Q: The target is a coat protein from an RNA virus (Riboviria): MAQASNIVINDGANTPVSHTFTPIGKDDKGVFWWEQTTPNPANPLGAKRISYRQTRVMDNGSQLTSKSTCIYMLHVPTLETLGTNDAGIIPPPTLAYKEVARVQFDLPDRSVKQERKDTRVLLLNLLAVNDIVKTIDDLQPIYA

The starting design is a 63-residue minibinder: SSEEMRARLAEIRRLFDAGDYEAYNRAIDEYQEKYQGDWAAQDEANQLFMELTQEDVDRRYQQ

A model of the two together, with the target as the first chain:
Amino acid sequence: MAQASNIVINDGANTPVSHTFTPIGKDDKGVFWWEQTTPNPANPLGAKRISYRQTRVMDNGSQLTSKSTCIYMLHVPTLETLGTNDAGIIPPPTLAYKEVARVQFDLPDRSVKQERKDTRVLLLNLLAVNDIVKTIDDLQPIYA
Amino acid sequence: SSEEMRARLAEIRRLFDAGDYEAYNRAIDEYQEKYQGDWAAQDEANQLFMELTQEDVDRRYQQ
Repeated sequence: MAQASNIVINDGANTPVSHTFTPIGKDDKGVFWWEQTTPNPANPLGAKRISYRQTRVMDNGSQLTSKSTCIYMLHVPTLETLGTNDAGIIPPPTLAYKEVARVQFDLPDRSVKQERKDTRVLLLNLLAVNDIVKTIDDLQPIYA
Repeated sequence: SSEEMRARLAEIRRLFDAGDYEAYNRAIDEYQEKYQGDWAAQDEANQLFMELTQEDVDRRYQQ
């Protein structure tokens, strides 16, 4: 059983900024949360978050066709840049948009540990391939 | 059947929207057991779970 600890990862800035995500815990919907604590967000609305959901199927005789599903989501909000209104009052912060990255692993219950590790590592390496990076960073389409 | 699967997913959504998370979690457990080994049915549920998670965050931090 994996116990939750801080997640510490760098972003992609020219000088990478280390982000710490602190475990909040499991909510009443079965989703586990981490929330950005470093760099300190000025407003909770702007805090980055990681969510995790696992669907586990106990062995009931159909294990050969069943799977475990692991879903990680990274939630990256951006707040509106707001000036003061005509009365000199700063409006409350609002969300402008957010990026969401979703990773789903479907891991057959019959698979072995090395196969699951290889799937994770291949995905990690795929995201570092230059042409794949361009599709995300530059929104460049893939041409045949 | 495809109709039964859709009805179960609609009920899961309804329970989530109603805030009845105890019943929501039970409906999910029943769905997972009913459709064990049915990859398409599991994919449909996982899409719903991702949508509900994203909506939950959006609701908490909107005016």

How does it sit?

A: Its third helix lies across the target's strands. Binder M50, T53 and V57 cover a patch formed by target W33, I71 and M73, while binder D43 and D58 pair with target K67 and K98. From the other helices, F16, Y21 and Y24 gather around K29 in a target loop. All structures and binding effects here are predictions, and experiments might show otherwise.

Q: With that as the incumbent, what does Q36F/Q47K/Q63F do?

A: Computed binding goes down. Binder Q36 and Q47 only graze the target, and Q63 has no lasting contact. The mutant cannot be placed reliably, and those sparse contacts don't explain why.

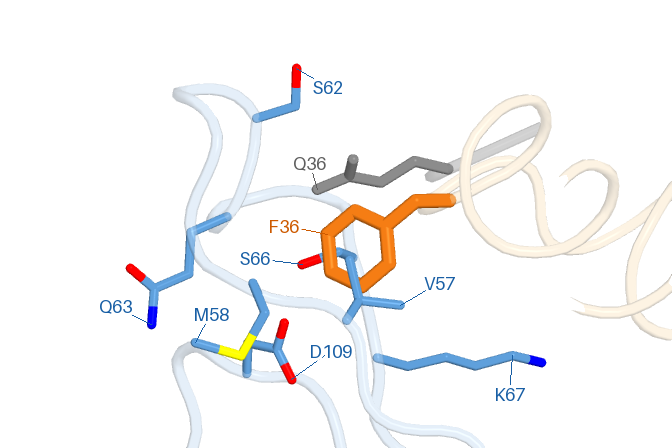
Q36F is overlaid on the earlier pose, with the old side chain gray, the new one orange and target residues, including V57 and M58, blue. In every panel, a dashed line is a polar contact in that particular model; the text follows the consensus of the predictions, so the two can differ.

Q: And Y24S/G37D/F49Q?

A: It is predicted to bind worse, with no dependable pose. The swaps remove the rings resting on target K29 and R53 and replace a flexible loop glycine. Any of these could contribute.

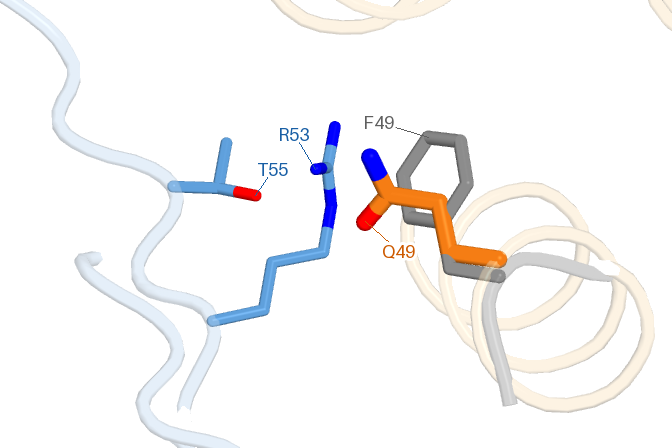
F49Q is overlaid on the earlier pose beside target R53 and T55.

Q: What about Q42S?

A: Computed binding goes up sharply, making this the incumbent. Binder Q42, in the third helix, leans on target K67, whereas serine only brushes it. Farther along, binder Y61 gains a hydrogen bond to the backbone of target L45, and binder R60 replaces it in packing against target R49. The smaller side chain may let the whole helix settle better.

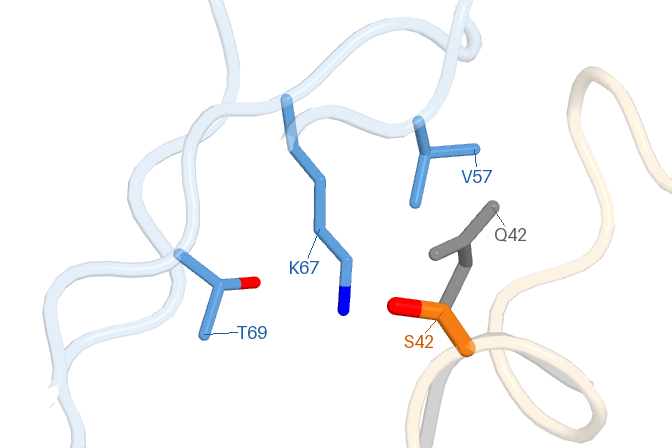
Q42S is shown with target V57, K67 and T69.

Q: How does T53A fare on that background?

A: It is predicted to be very harmful. Binder T53 nestles against target W33 and M73, and with alanine no clear binding mode emerges. Alanine probably leaves too little side chain to fill that spot.

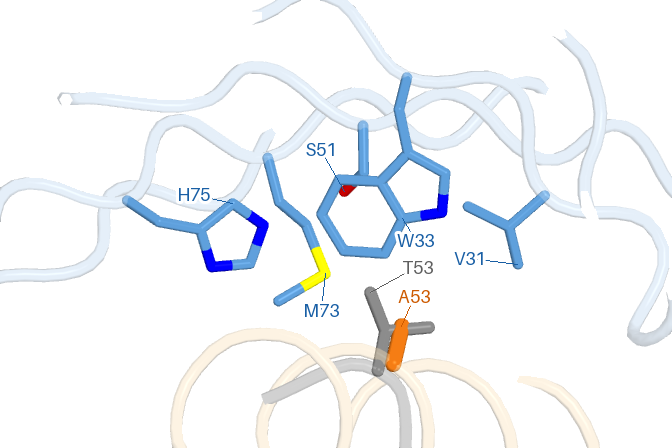
T53A is overlaid on the earlier pose near target W33 and M73.

Q: What happens with Q36R/F49L/Q54D?

A: This mutant is predicted to bind far better and becomes the incumbent. In the binder's loop, R36 keeps glutamine's contact with target M58, reaches target N60 and hydrogen-bonds to the backbone of target D59. Binder D54 gives up packing against target M73 and V100 but forms salt bridges with target K98 and R102. Binder L49 retains target R53 and loses T55. The new polar contacts plausibly drive the gain, though no swap is isolated.

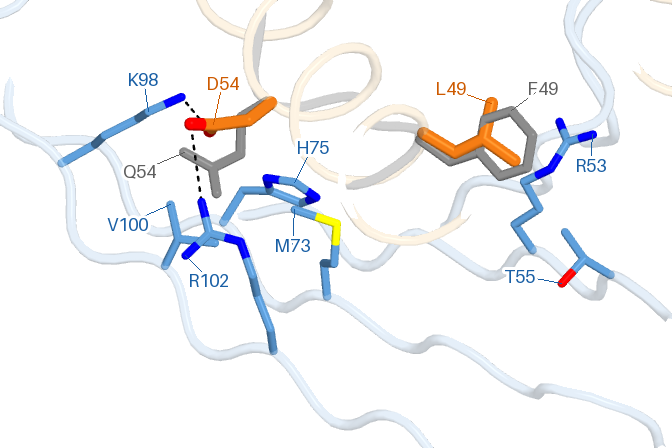
Q54D and F49L are shown with target R53, T55, K98 and R102.

Q: And D54K?

A: Computed binding drops steeply, and the binder's placement becomes uncertain. Lysine puts a positive charge where aspartate pairs with target K98 and R102, so attraction likely turns into repulsion.

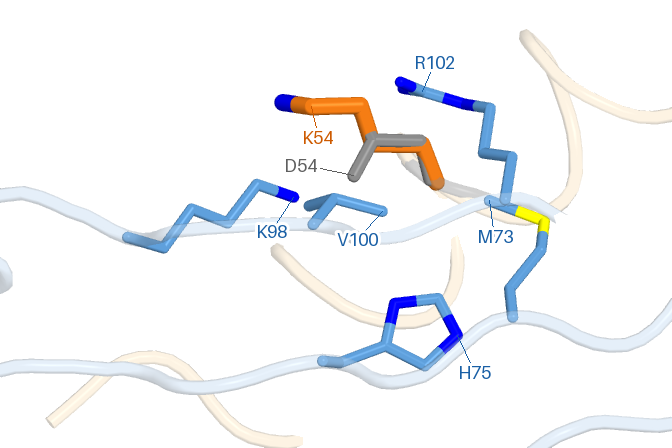
D54K is overlaid on the earlier pose beside target K98 and R102.

Q: What does Q32N/T53N/D54L do?

A: It is predicted to be strongly deleterious, with no trustworthy pose. Leucine cannot make binder D54's salt bridges, and asparagine is more polar than the threonine lying against target W33 and M73. Both are likelier causes than the swap at binder Q32, which hardly meets the target.

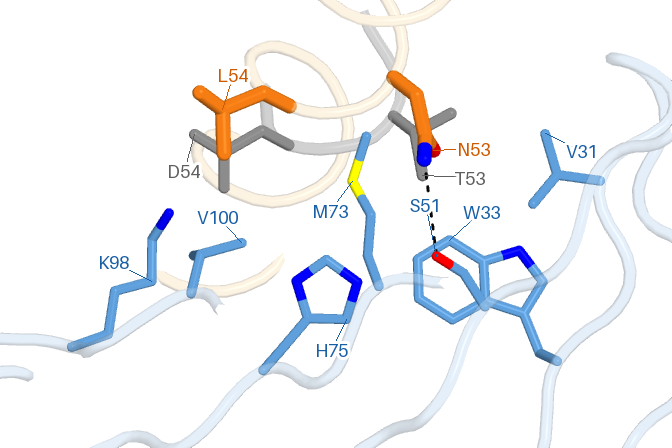
D54L and T53N are shown with target W33, M73 and K98.

Q: How about F16M/N46H/V57F?

A: Predicted binding is far worse. In the incumbent, F16 touches target K29, N46 hydrogen-bonds to target T55, and binder V57 fits against target W33 and H75. Larger rings at 46 and 57 might crowd the interface, but the mutant has no reliable placement to confirm that.

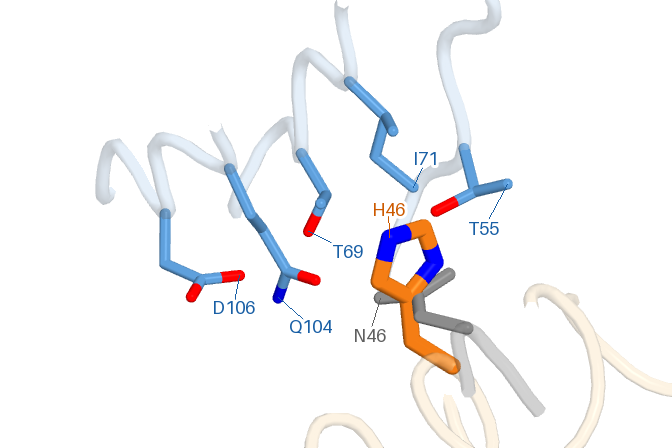
N46H is overlaid on the earlier pose near target T55, T69 and I71.

Q: And Y24V alone?

A: Computed binding goes down a long way, leaving the pose unresolved. Binder Y24, in the second helix, lies against target K29. An aromatic ring offers a broad face to lysine's long side chain, which short, branched valine probably cannot match. Valine also suits helices less well.

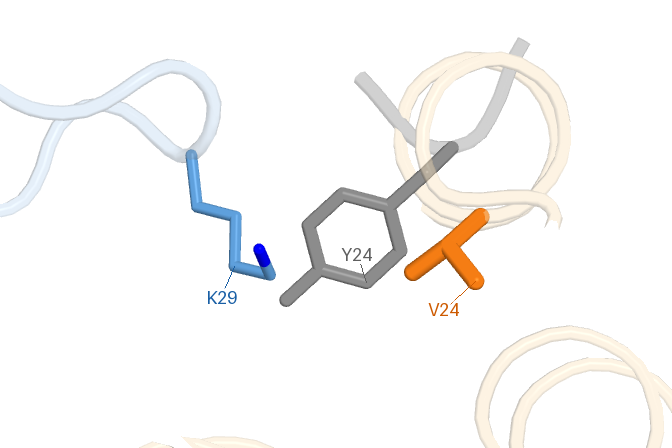
Y24V is shown with target K29.

Q: What comes of L49F/D54E/R60D?

A: It is predicted to be beneficial and takes over as incumbent. Binder F49 regains target T55. Binder E54, a carbon longer than aspartate, keeps the salt bridges to target K98 and R102 while also reaching M73 and V100. Binder D60 replaces a like-charge encounter with target R49 by a salt bridge. Each change looks favorable, but their shares are unknown.

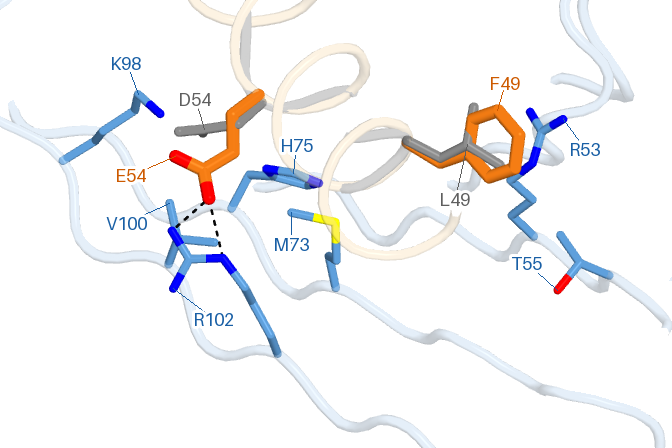
D54E and L49F are shown with target T55, M73, K98, V100 and R102.

Q: From there, what does R36V/F49S/D60W do?

A: The mutant is predicted to bind much worse. Binder V36 meets target V57 and S66 instead of M58 and N60, and the loop's hydrogen bonds to the target backbone disappear. Binder S49 loses most of the ring's packing. Binder W60 touches target W33 and R49 but forfeits the salt bridge. New contacts elsewhere apparently do not compensate.

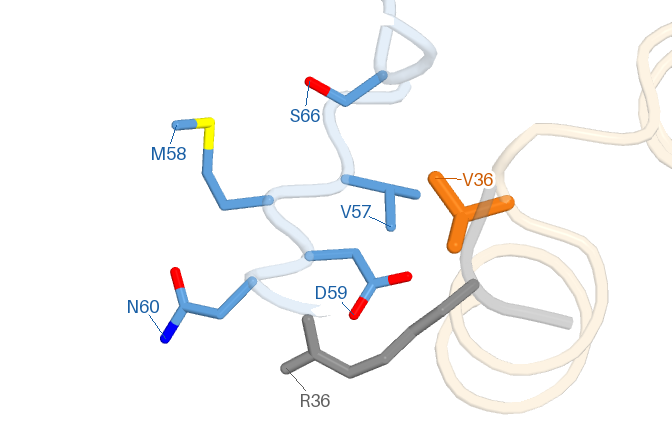
R36V is shown with target V57, M58, D59, N60 and S66.

Q: And M50F?

A: That swap is predicted to be harmful. Binder M50 fits among target I71, M73 and R102, and phenylalanine loses I71. Target R102 also gives up its salt bridge with binder E54 and hydrogen-bonds to binder Q47. Flexible methionine seems to suit this space better than a rigid ring.

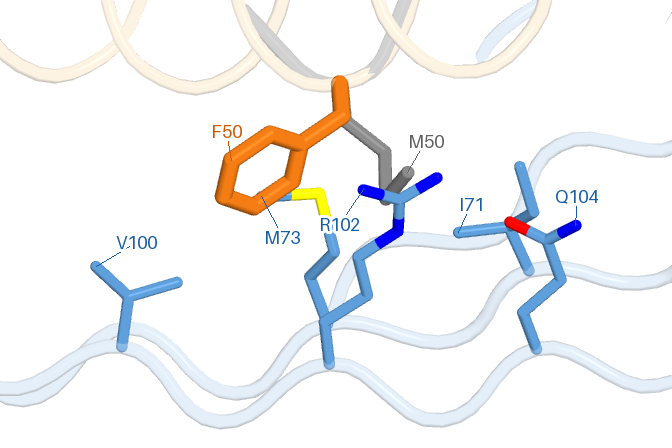
M50F is shown with target I71, M73 and R102.

Q: What about I28D?

A: Computed binding goes down. Binder I28 scarcely reaches target R53, while aspartate forms a salt bridge with it. However, binder E33 loses its packing against target M58, and binder R36 and G37 lose their hydrogen bonds to that target loop. A new charge pair may cost more than it earns if it shifts the binder.

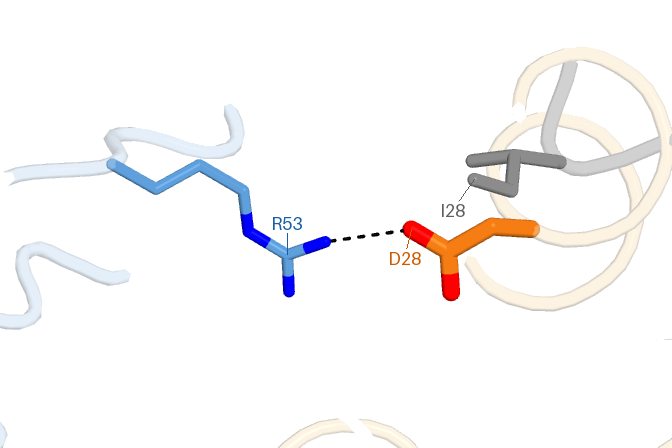
I28D is shown with target R53.

Q: How does Y35F compare?

A: It is predicted to be neutral, so the incumbent stays. Either ring in this binder loop only skims target V57, suggesting the hydroxyl adds little.

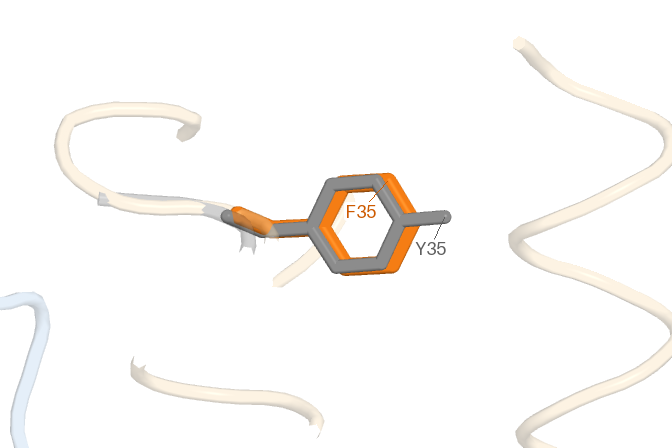
Y35F is shown with no target residue near enough to draw.

Q: And Y21F?

A: Computed binding is about unchanged, and the swap is not kept. Phenylalanine rests against target D28 and K29 just as tyrosine does, so the ring appears sufficient.

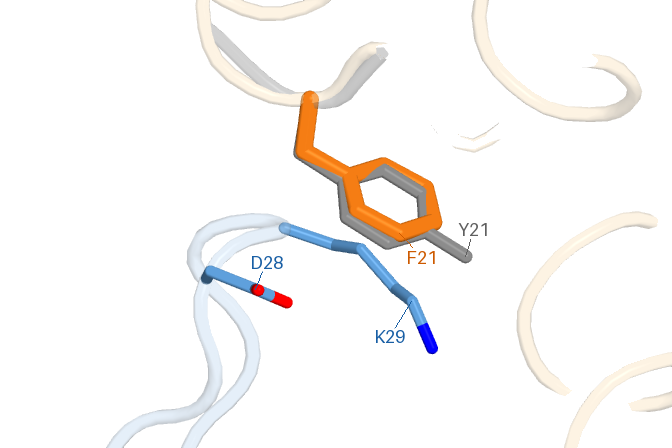
Y21F is shown with target D28 and K29.

Q: What happens with Y24F/R36K/V57A?

A: It is predicted to be highly deleterious. Binder F24 still meets target K29. Binder K36 keeps the positive charge but moves to target V57, losing arginine's hydrogen bond to the backbone of target D59. Binder A57 retains target W33 and loses H75. The swaps at 36 and 57 are the likelier causes, though they cannot be separated.

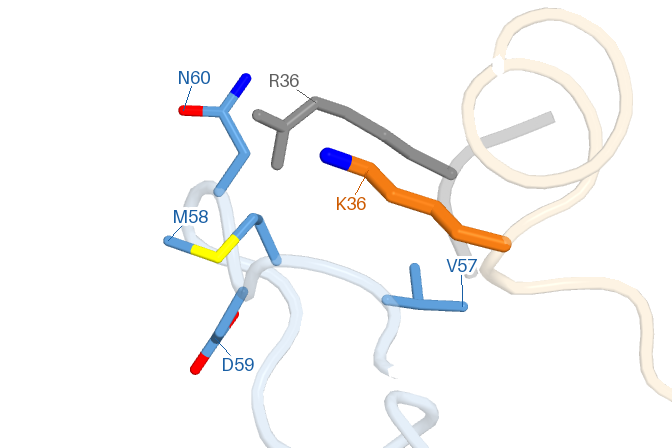
R36K is shown with target V57, M58, D59 and N60.

Q: And R36L by itself?

A: Computed binding falls heavily. Leucine touches target V57 and N60, but its side chain cannot hydrogen-bond to the backbone of target D59. Binder E33 and G37 also lose their hold on target M58, and binder W39 loses target V57. Arginine thus appears to support its neighbors' contacts as well as making its own.

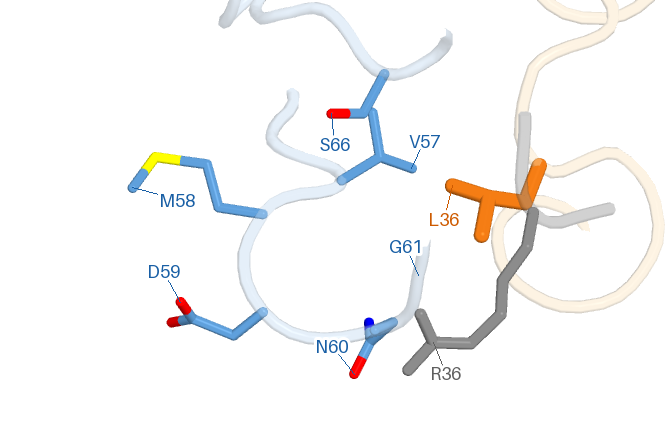
R36L is shown with target V57, M58, D59 and N60.

Q: What does N25Y/M50I/E54W do?

A: It is predicted to bind far worse and has no convincing pose. The swaps remove the asparagine bonded to the backbone of target D28, the methionine against target I71 and M73, and the glutamate paired with target K98 and R102. The loss cannot be assigned to any one of them.

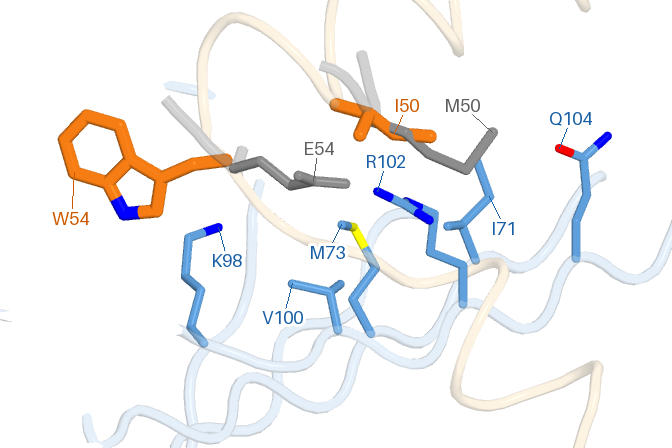
E54W and M50I are overlaid on the earlier pose near target I71, M73, K98 and R102.

Q: How about R36F/N46I/D58L?

A: Computed binding goes down greatly, and where the binder sits is unclear. Hydrophobic side chains replace the hydrogen-bond partners of target D59 and T55 and a salt-bridge partner of target K98. Added nonpolar surface presumably cannot stand in for those interactions.

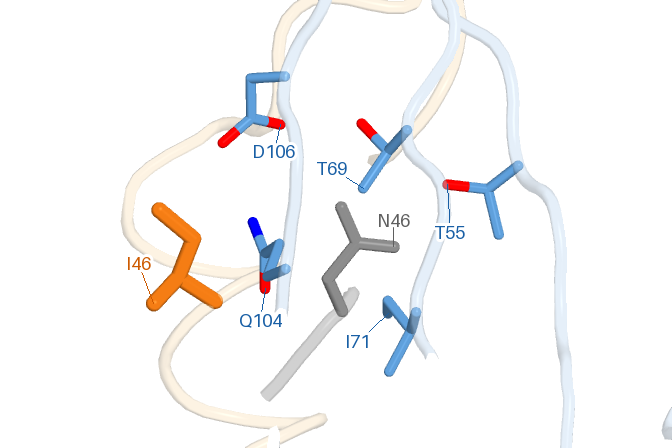
N46I is overlaid on the earlier pose near target T55, T69 and I71.

Q: Which design ranks best overall?

A: The incumbent carrying Q36R/Q42S/Q54E/R60D relative to the start, with position 49 back at phenylalanine. It is predicted to bind far better than the starting design, and its modelled interface is confident.

Its sequence is: SSEEMRARLAEIRRLFDAGDYEAYNRAIDEYQEKYRGDWAASDEANQLFMELTEEDVDRDYQQ

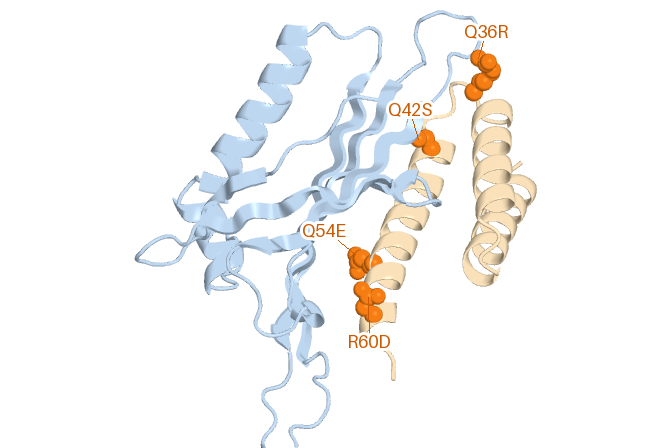
The whole final complex shows the target in pale blue and the binder in pale orange, with side chains that differ from the start as orange spheres.

Q: So what does this target want from a binder?

A: The predictions favor a helix that fits closely over target W33, I71 and M73, with flexible methionine at binder 50 and threonine at 53. Small serine is preferred to glutamine at 42. Binder N46, F49 and V57 complete that face, though they change only in combined mutants, and leucine at 49 is compatible with a large computed gain.

Around this patch, the predictions favor acids facing the target's basic residues: binder E54 toward target K98 and R102, binder D58 toward target K98, and binder D60 toward target R49. Of these positions, only 54 is also swapped alone. The target's loops call for arginine at binder 36, bonding to the backbone of target D59, and aromatic rings around target K29, notably at binder 24. The hydroxyls at binder 21 and 35 look dispensable.

Single swaps argue against lysine at binder 54, alanine at 53, phenylalanine at 50, valine at 24 and leucine at 36. They also argue against aspartate at 28, where an extra salt bridge comes with lost loop contacts and lower computed binding.